A minibinder for the glycine cleavage system H protein

A phenylalanine sits on a strand of the glycine cleavage system H protein from Rhabditida, offering an aromatic ring amid valines and acidic side chains. This patch is the target of a 64-residue minibinder with two helices. All structures and binding effects described here are computed, not measured.

The target sequence is: MSFLSRFIPTVTARTAIRFASNGRLYTKKHEWIVVNQSVGTVGITDFATEQLGDVVFIELPEAGVEIEKGDSTGAVESVKAASDIYAPVSGKILEKNTKLEDEPGIINKSPLEKGWLYRLEITSNEQLNELLTEEQYNKFKSEEEAEH

The starting binder is: HLDEPLFERVLGEPEAVVNPAFDDILDRYRRAGDHHRFDNVHAGRPKAMENVRAVAERTALELQ

The two are predicted to dock like this:
């Protein structure tokens, strides 16, 4: 059987890498990350901000802190809820979005762009492959809502 | 009908009123011995309360 060589095309691997490097990736905790080279920009999704309501306070990680995937890096408080922020991948914090310390409501207005939380130098690119694509995240959200 | 800001009714218990769930986060930091993060978050409470008041005032205006 010579079929197996036809089921492992180089194009598929290249396509997967392209989506991971150019697209927004997600966690099941409603964080997103966008990667440019070795630097990841992290935020929370618009779905998360809709569930939270008006954000009134945010704790952000300090530059230089080393984090591991799944570590608590901060916390967000709204008028009706509070939630931890978890690291989508391991790395070292480069900077935080200091505008959010003055105007946390930017998270509500622009969660996917101006409302970014922090940037990190990624130390394990393999962990990016463990994250959800936008399509997988949308499916996860739908299934989670149906269970409640 | 706006004799009291919505913010003040929400803040009947000053420290606990903003969001009781956030106190659980602070308690976790205390139990883990993460005094640095606890102190930073706790120091931010006055600003958080100021922001709650701004939200409540905005909401009251939108209801007019």
């Amino acid at each position: 059987m010579s079929f197996l060589s036809r089921f492992i095309p180089t194009v598929t691997a290249r396509t997967a890498i392209r989506f991971a490097s150019n697209g927004r990736l997600y966690t099941k905790k409603h964080e997103w990350i966008v990667v440019n080279q070795s630097v990841g920009t992290v935020g929370i999704t618009d779905f998360a901000t809709e569930q939270l309501g008006d954000v009134v306070f945010i704790e952000l990680p300090e530059a230089g802190v080393e984090i591991e995937k799944g570590d608590s890096t901060g916390a967000v408080e709204s008028v009706k809820a509070a939630s931890d922020i978890y690291a989508p991948v391991s790395g070292k914090i480069l900077e935080k979005n200091t505008k959010l310390e003055d105007e946390p409501g930017i998270i509500n207005k622009s969660p996917l762009e101006k409302g970014w939380l922090y940037r990190l130098e990624i130390t394990s690119n393999e962990q990016l492959n463990e994250l959800l694509t936008e399509e997988q995240y949308n499916k996860f959200k739908s299934e989670e809502e149906a269970e409640h | 009908h706006l004799d009291e800001p919505l913010f003040e009714r929400v803040l009947g218990e000053p420290e606990a009123v903003v969001n009781p769930a956030f106190d659980d986060i602070l308690d976790r930091y205390r139990r883990a011995g993460d005094h640095h993060r606890f102190d930073n978050v706790h120091a931010g409470r006055p600003k958080a309360m100021e922001n709650v008041r701004a939200v409540a005032e905005r909401t009251a205006l939108e209801l007019q």

The phenylalanine is the target's F57, approached by binder residues F22 on helix 1 and V41 and A48 on helix 2. Nearby, the target's V56 and V79 extend the nonpolar surface, while its D54, E59, E77 and D84 pair with binder arginines. Each candidate carries one binder mutation and is compared with the incumbent, the best design so far.

The first candidate, H36→A, makes the modelled interaction much stronger. On helix 2, the histidine lies against the target's E62, whereas alanine has no steady contact. Elsewhere, binder V17 reaches target K80 and binder N40 hydrogen-bonds to the backbone of target L60, while binder N19 and F22 let go of target A81 and A82, respectively. Removing the ring may let the helices settle more comfortably. This becomes the incumbent.

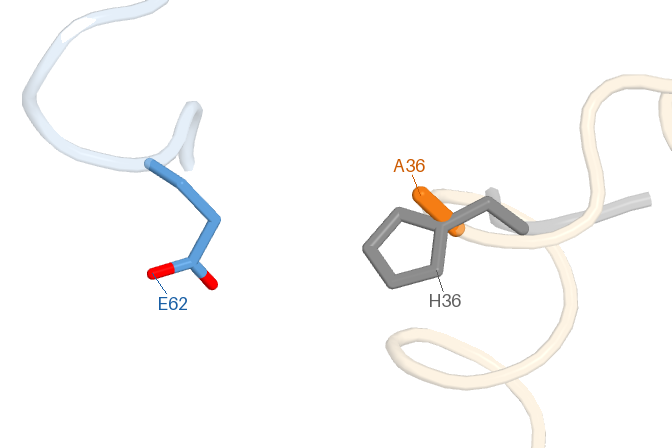
H36→A beside target E62, with the old side chain gray, the new one orange and target residues blue. Each close-up shows one of several predicted models, with close polar atoms joined by dashes; the discussion ignores those that don't recur across predictions.

R37→Q is predicted to weaken binding sharply. This helix 2 arginine forms a salt bridge with the target's E59 and hydrogen-bonds to both the side chain and backbone of its S72. Glutamine is shorter and uncharged, probably unable to span that network, and the candidate cannot be placed with confidence. R37 stays.

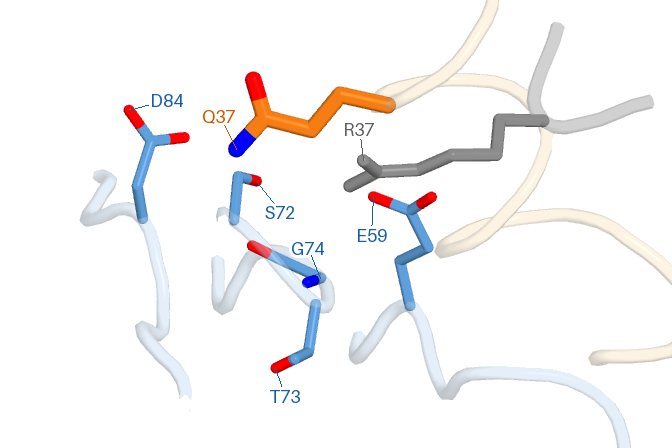
R37→Q laid onto the earlier pose, near target E59, S72 and D84.

With P20→G, the modelled interaction gets stronger. Neither residue steadily touches the target, but the neighbouring binder A21 now rests on target E77. Proline lacks a backbone NH and strains a helix, so its removal may relax helix 1, even though glycine is itself a poor helix former. The mutation is carried forward.

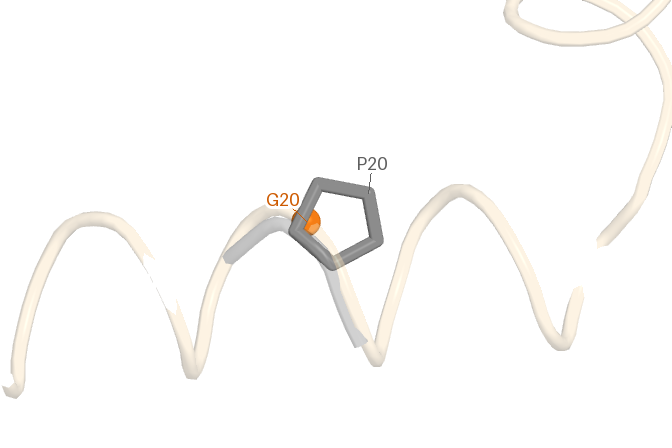
P20→G, with no target residue close enough to be drawn.

F22→W weakens the modelled interaction considerably. From helix 1, phenylalanine lies against target F57 and E77, while tryptophan only grazes E77. Binder A21 also loses E77, although binder V10 picks up target V79. The larger ring seems to fit poorly and shift the helix, and the incumbent stands.

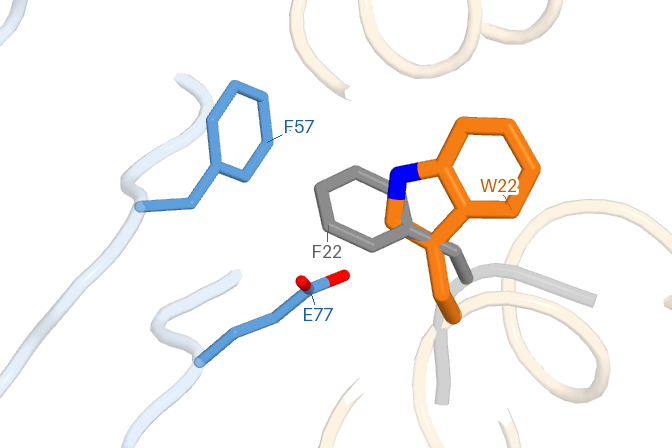
F22→W beside target F57 and E77.

P14→F is predicted to strengthen binding. Early in helix 1, proline just brushes the target's V79, and phenylalanine makes full contact with it. Covering a valine with a broad nonpolar face is a plausible source of the gain. The incumbent now carries A36, G20 and F14.

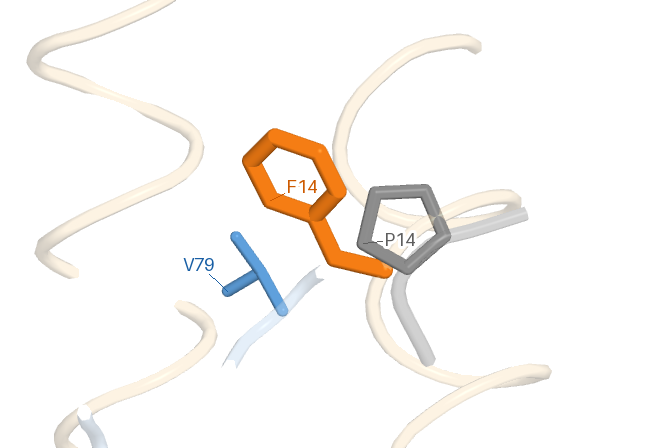
P14→F beside target V79.

V41→T leaves predicted binding about the same. The helix 2 valine touches target F57 and E59; threonine, similar in shape but bearing a hydroxyl, keeps only F57. Some polarity appears tolerable at this boundary between ring and carboxylate, but without a gain V41 remains.

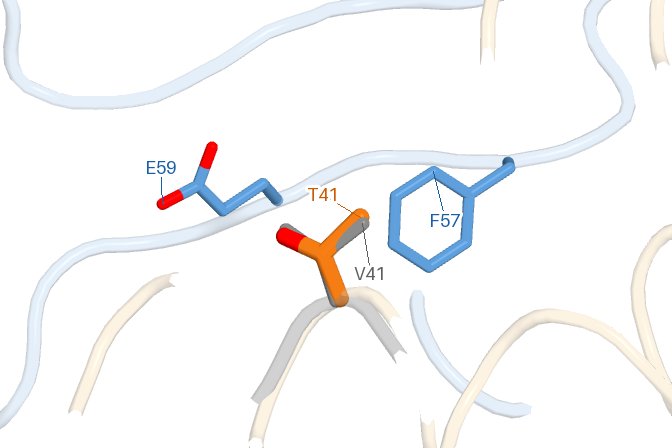
V41→T beside target F57 and E59.

After F14→Y, the modelled interaction is essentially unchanged. Both rings sit on the target's V79, and the added hydroxyl finds no partner on the target. The ring itself probably does the work, and the incumbent keeps phenylalanine.

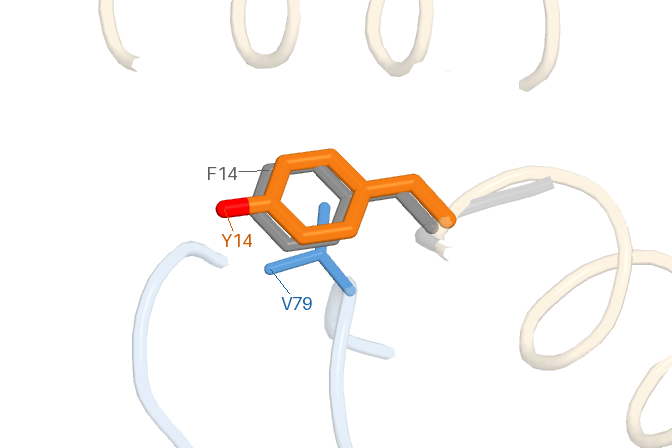
F14→Y beside target V79.

A48→M brings a large drop in predicted binding. Alanine puts its methyl group from helix 2 directly against the target's F57, and with methionine no reliable binding arrangement emerges. The helix likely passes too close to the ring to admit a long side chain, however hydrophobic. A48 is retained.

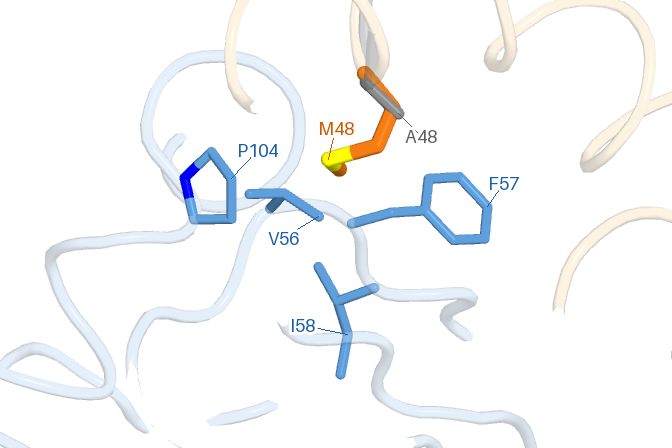
A48→M laid onto the earlier pose, near target V56, F57, I58 and P104.

V17→T makes little difference to the modelled interaction. On helix 1, threonine preserves valine's contacts with target V79 and K80, as their shared branched shape would suggest. The hydroxyl adds no hydrogen bond to the target, and valine stays.

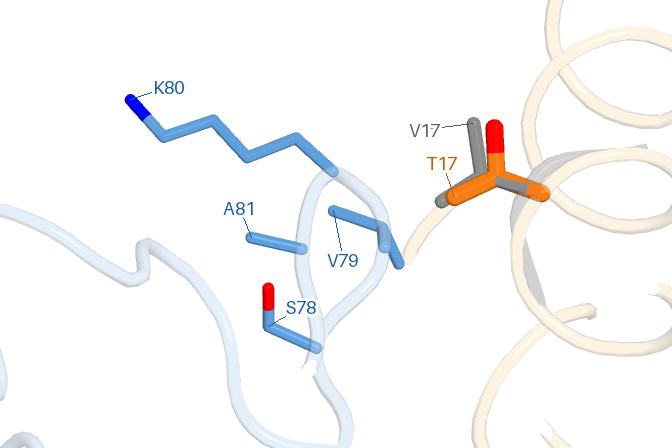
V17→T beside the target segment from S78 to A81.

For V41→N, predicted binding holds level. Asparagine keeps the contacts with target F57 and E59 and adds a hydrogen bond to E59. That bond may only repay the cost of stripping water from the amide. Like threonine, asparagine is accommodated but does not displace the incumbent.

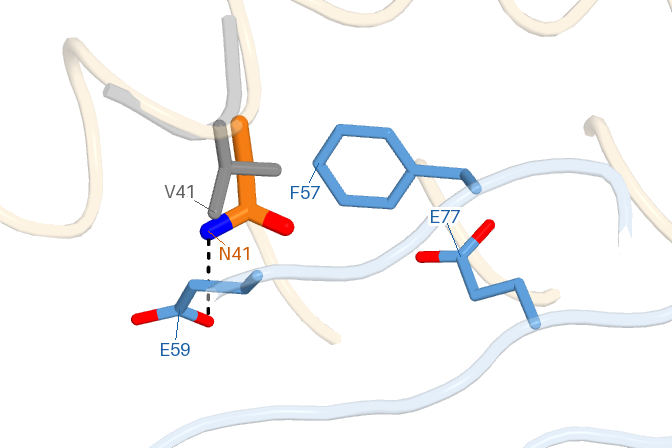
V41→N among target F57, E59 and E77.

R58→M has no appreciable effect on predicted binding. Late in helix 2, arginine forms a salt bridge with the target's D54, while methionine has no lasting contact. An ion pair at the edge of an interface competes with water, which could explain why this one is dispensable. The incumbent keeps R58.

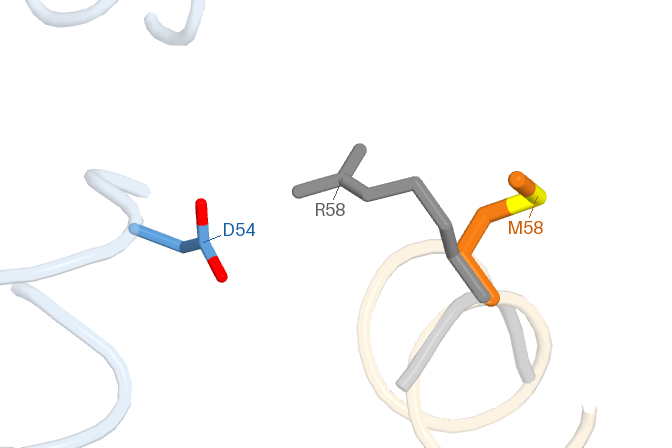
R58→M beside target D54.

With K47→R, the modelled interaction gets much weaker. In the incumbent, this helix 2 lysine leans on the target's D102. The arginine candidate binds in a different orientation, with the new side chain hydrogen-bonded to the backbone of target K80. Positive charge alone is apparently insufficient here, and lysine is kept.

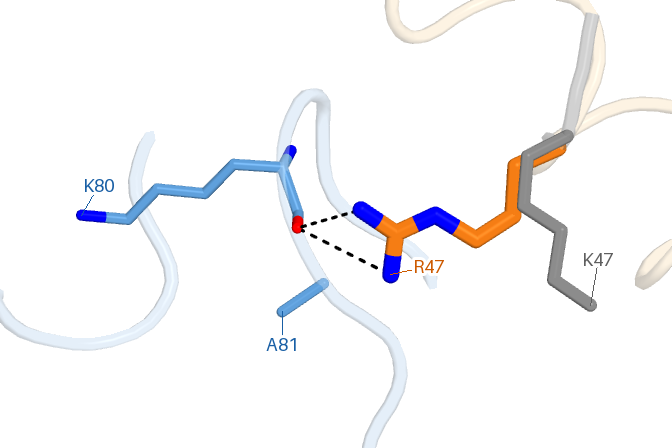
K47→R near target K80 and A81, with the old binder laid onto the new pose.

F22→Y is predicted to weaken binding greatly. The binder shifts to another position, where tyrosine meets target V56 and V79 instead of F57 and E77. Together with tryptophan, this suggests that the original space cannot take a ring larger than phenylalanine's. The mutation is dropped.

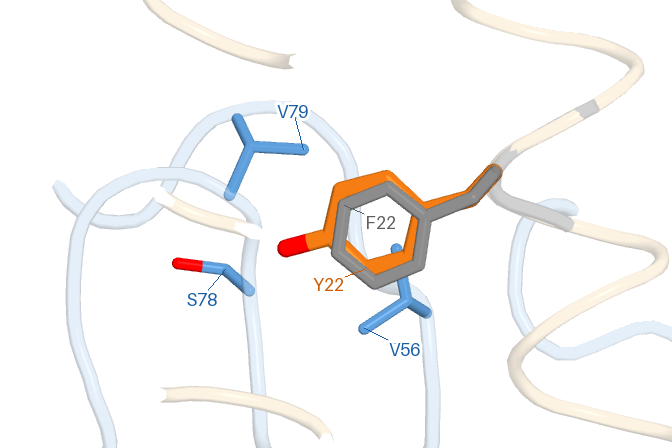
F22→Y near target V56, S78 and V79, with the old binder laid onto the new pose.

N51→F leaves the modelled interaction far weaker. From helix 2, asparagine hydrogen-bonds to the backbone of target V56 and nestles against V56 and P104. Phenylalanine cannot make that bond and needs more room; either could explain why the candidate's placement becomes uncertain. N51 remains.

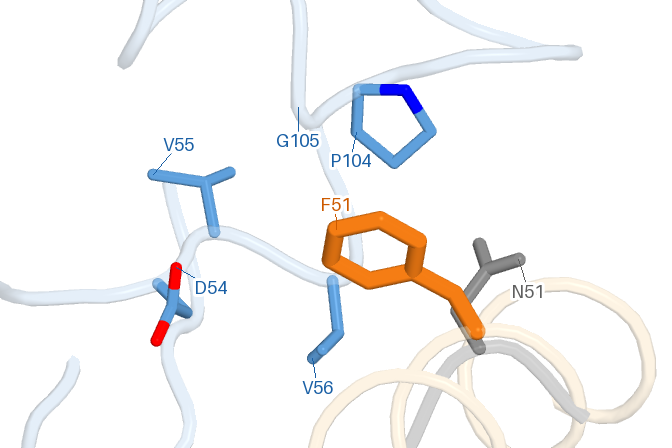
N51→F laid onto the earlier pose, near target D54, V56 and P104.

F22→E leaves predicted binding roughly where it was. Glutamate gives up target F57 and lies against target E77, close to a like charge, while binder A21 loses its E77 contact. These contacts do not explain the tolerance. The result does suggest that tryptophan and tyrosine suffer from their bulk more than from losing F57. The incumbent keeps F22.

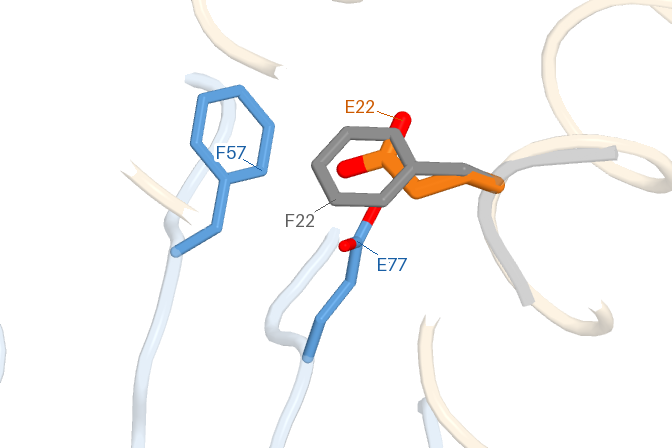
F22→E beside target F57 and E77.

K47→H causes a steep fall in predicted binding. In place of lysine's contact with target D102, there is no dependable model of the complex. Histidine is shorter and mostly neutral, but since arginine also fares badly, lysine's slim, flexible shape may be what counts. K47 stays.

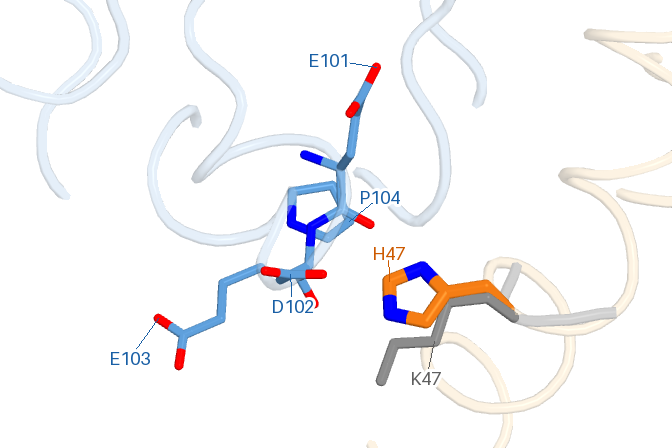
K47→H laid onto the earlier pose, near the target segment from E101 to P104.

With V17→A, the modelled interaction hardly changes. Alanine loses the target's K80 and only skims its V79, so valine's packing here seems to contribute little. The incumbent is unchanged.

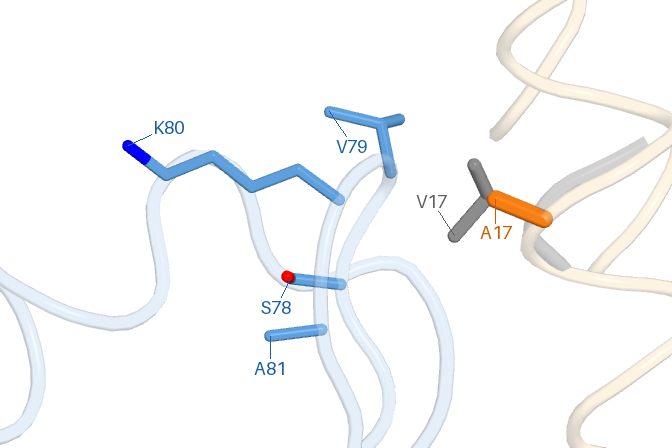
V17→A beside the target segment from S78 to A81.

R37→Q, now made on the incumbent that also carries G20 and F14, is again predicted to weaken binding sharply. The binder sits differently, and glutamine has no steady partner in place of arginine's bonds to target E59 and S72. The gains on helix 1 do not make up for the loss, and arginine is retained.

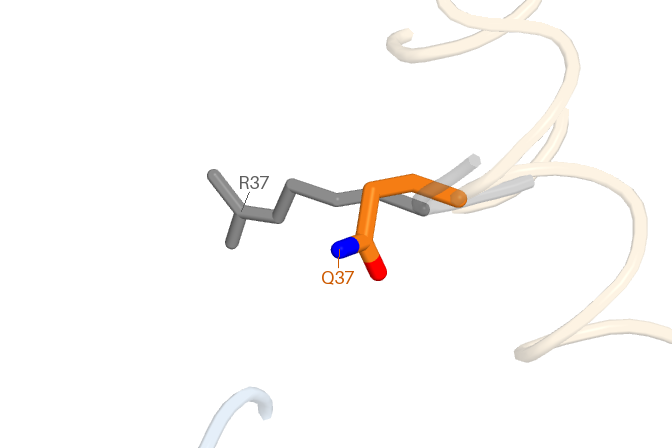
R37→Q with the old binder laid onto the new pose and no target residue close enough to be drawn.

R37→W also makes the modelled interaction much weaker, and no trustworthy arrangement is found. Tryptophan offers size but cannot form the salt bridge to target E59 or readily reproduce the bonds to S72. With glutamine, it points to a need for arginine's charged, hydrogen-bonding tip. The incumbent stands.

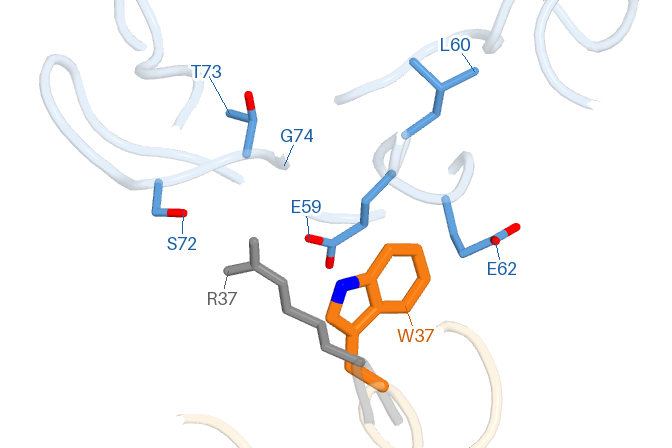
R37→W laid onto the earlier pose, near target E59, E62 and S72.

The best design overall combines H36→A, P20→G and P14→F. It is predicted to bind much more strongly than the starting binder, with a confidently modelled interface.

Its sequence is: HLDEPLFERVLGEFEAVVNGAFDDILDRYRRAGDHARFDNVHAGRPKAMENVRAVAERTALELQ

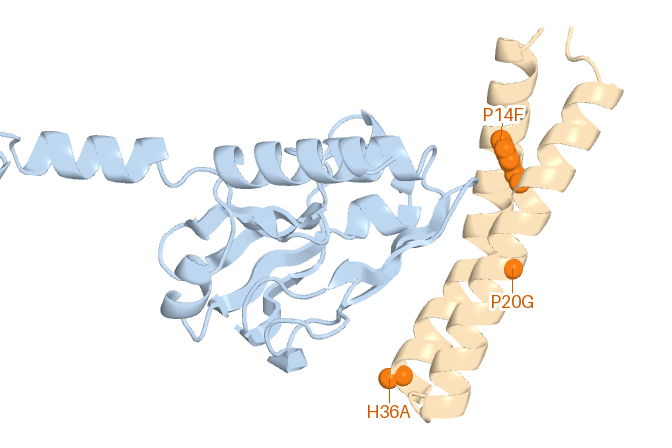
The whole final complex, with the target pale blue, the binder pale orange and the side chains that differ from the start as orange spheres.

Against this target, the predictions favor a close-fitting helix 2: R37 to engage target E59 and S72, a small A48 against target F57, N51 to bond with the backbone of target V56, and K47 beside target D102. On helix 1, they favor phenylalanine or tyrosine at 14 to cover target V79. They also prefer glycine to proline at binder position 20, and alanine to histidine at 36.

Binder positions 17, 41 and 58 accept the alternatives tried, and 22 accepts glutamate as well as phenylalanine. Binder R28 and Y29 meet target D84 and E59, and V18, V52 and V55 line the target's valines, but their importance is untested. The predictions argue against larger rings at 22, added bulk at 48 or 51, and replacing R37 or K47, even when lysine's charge is preserved.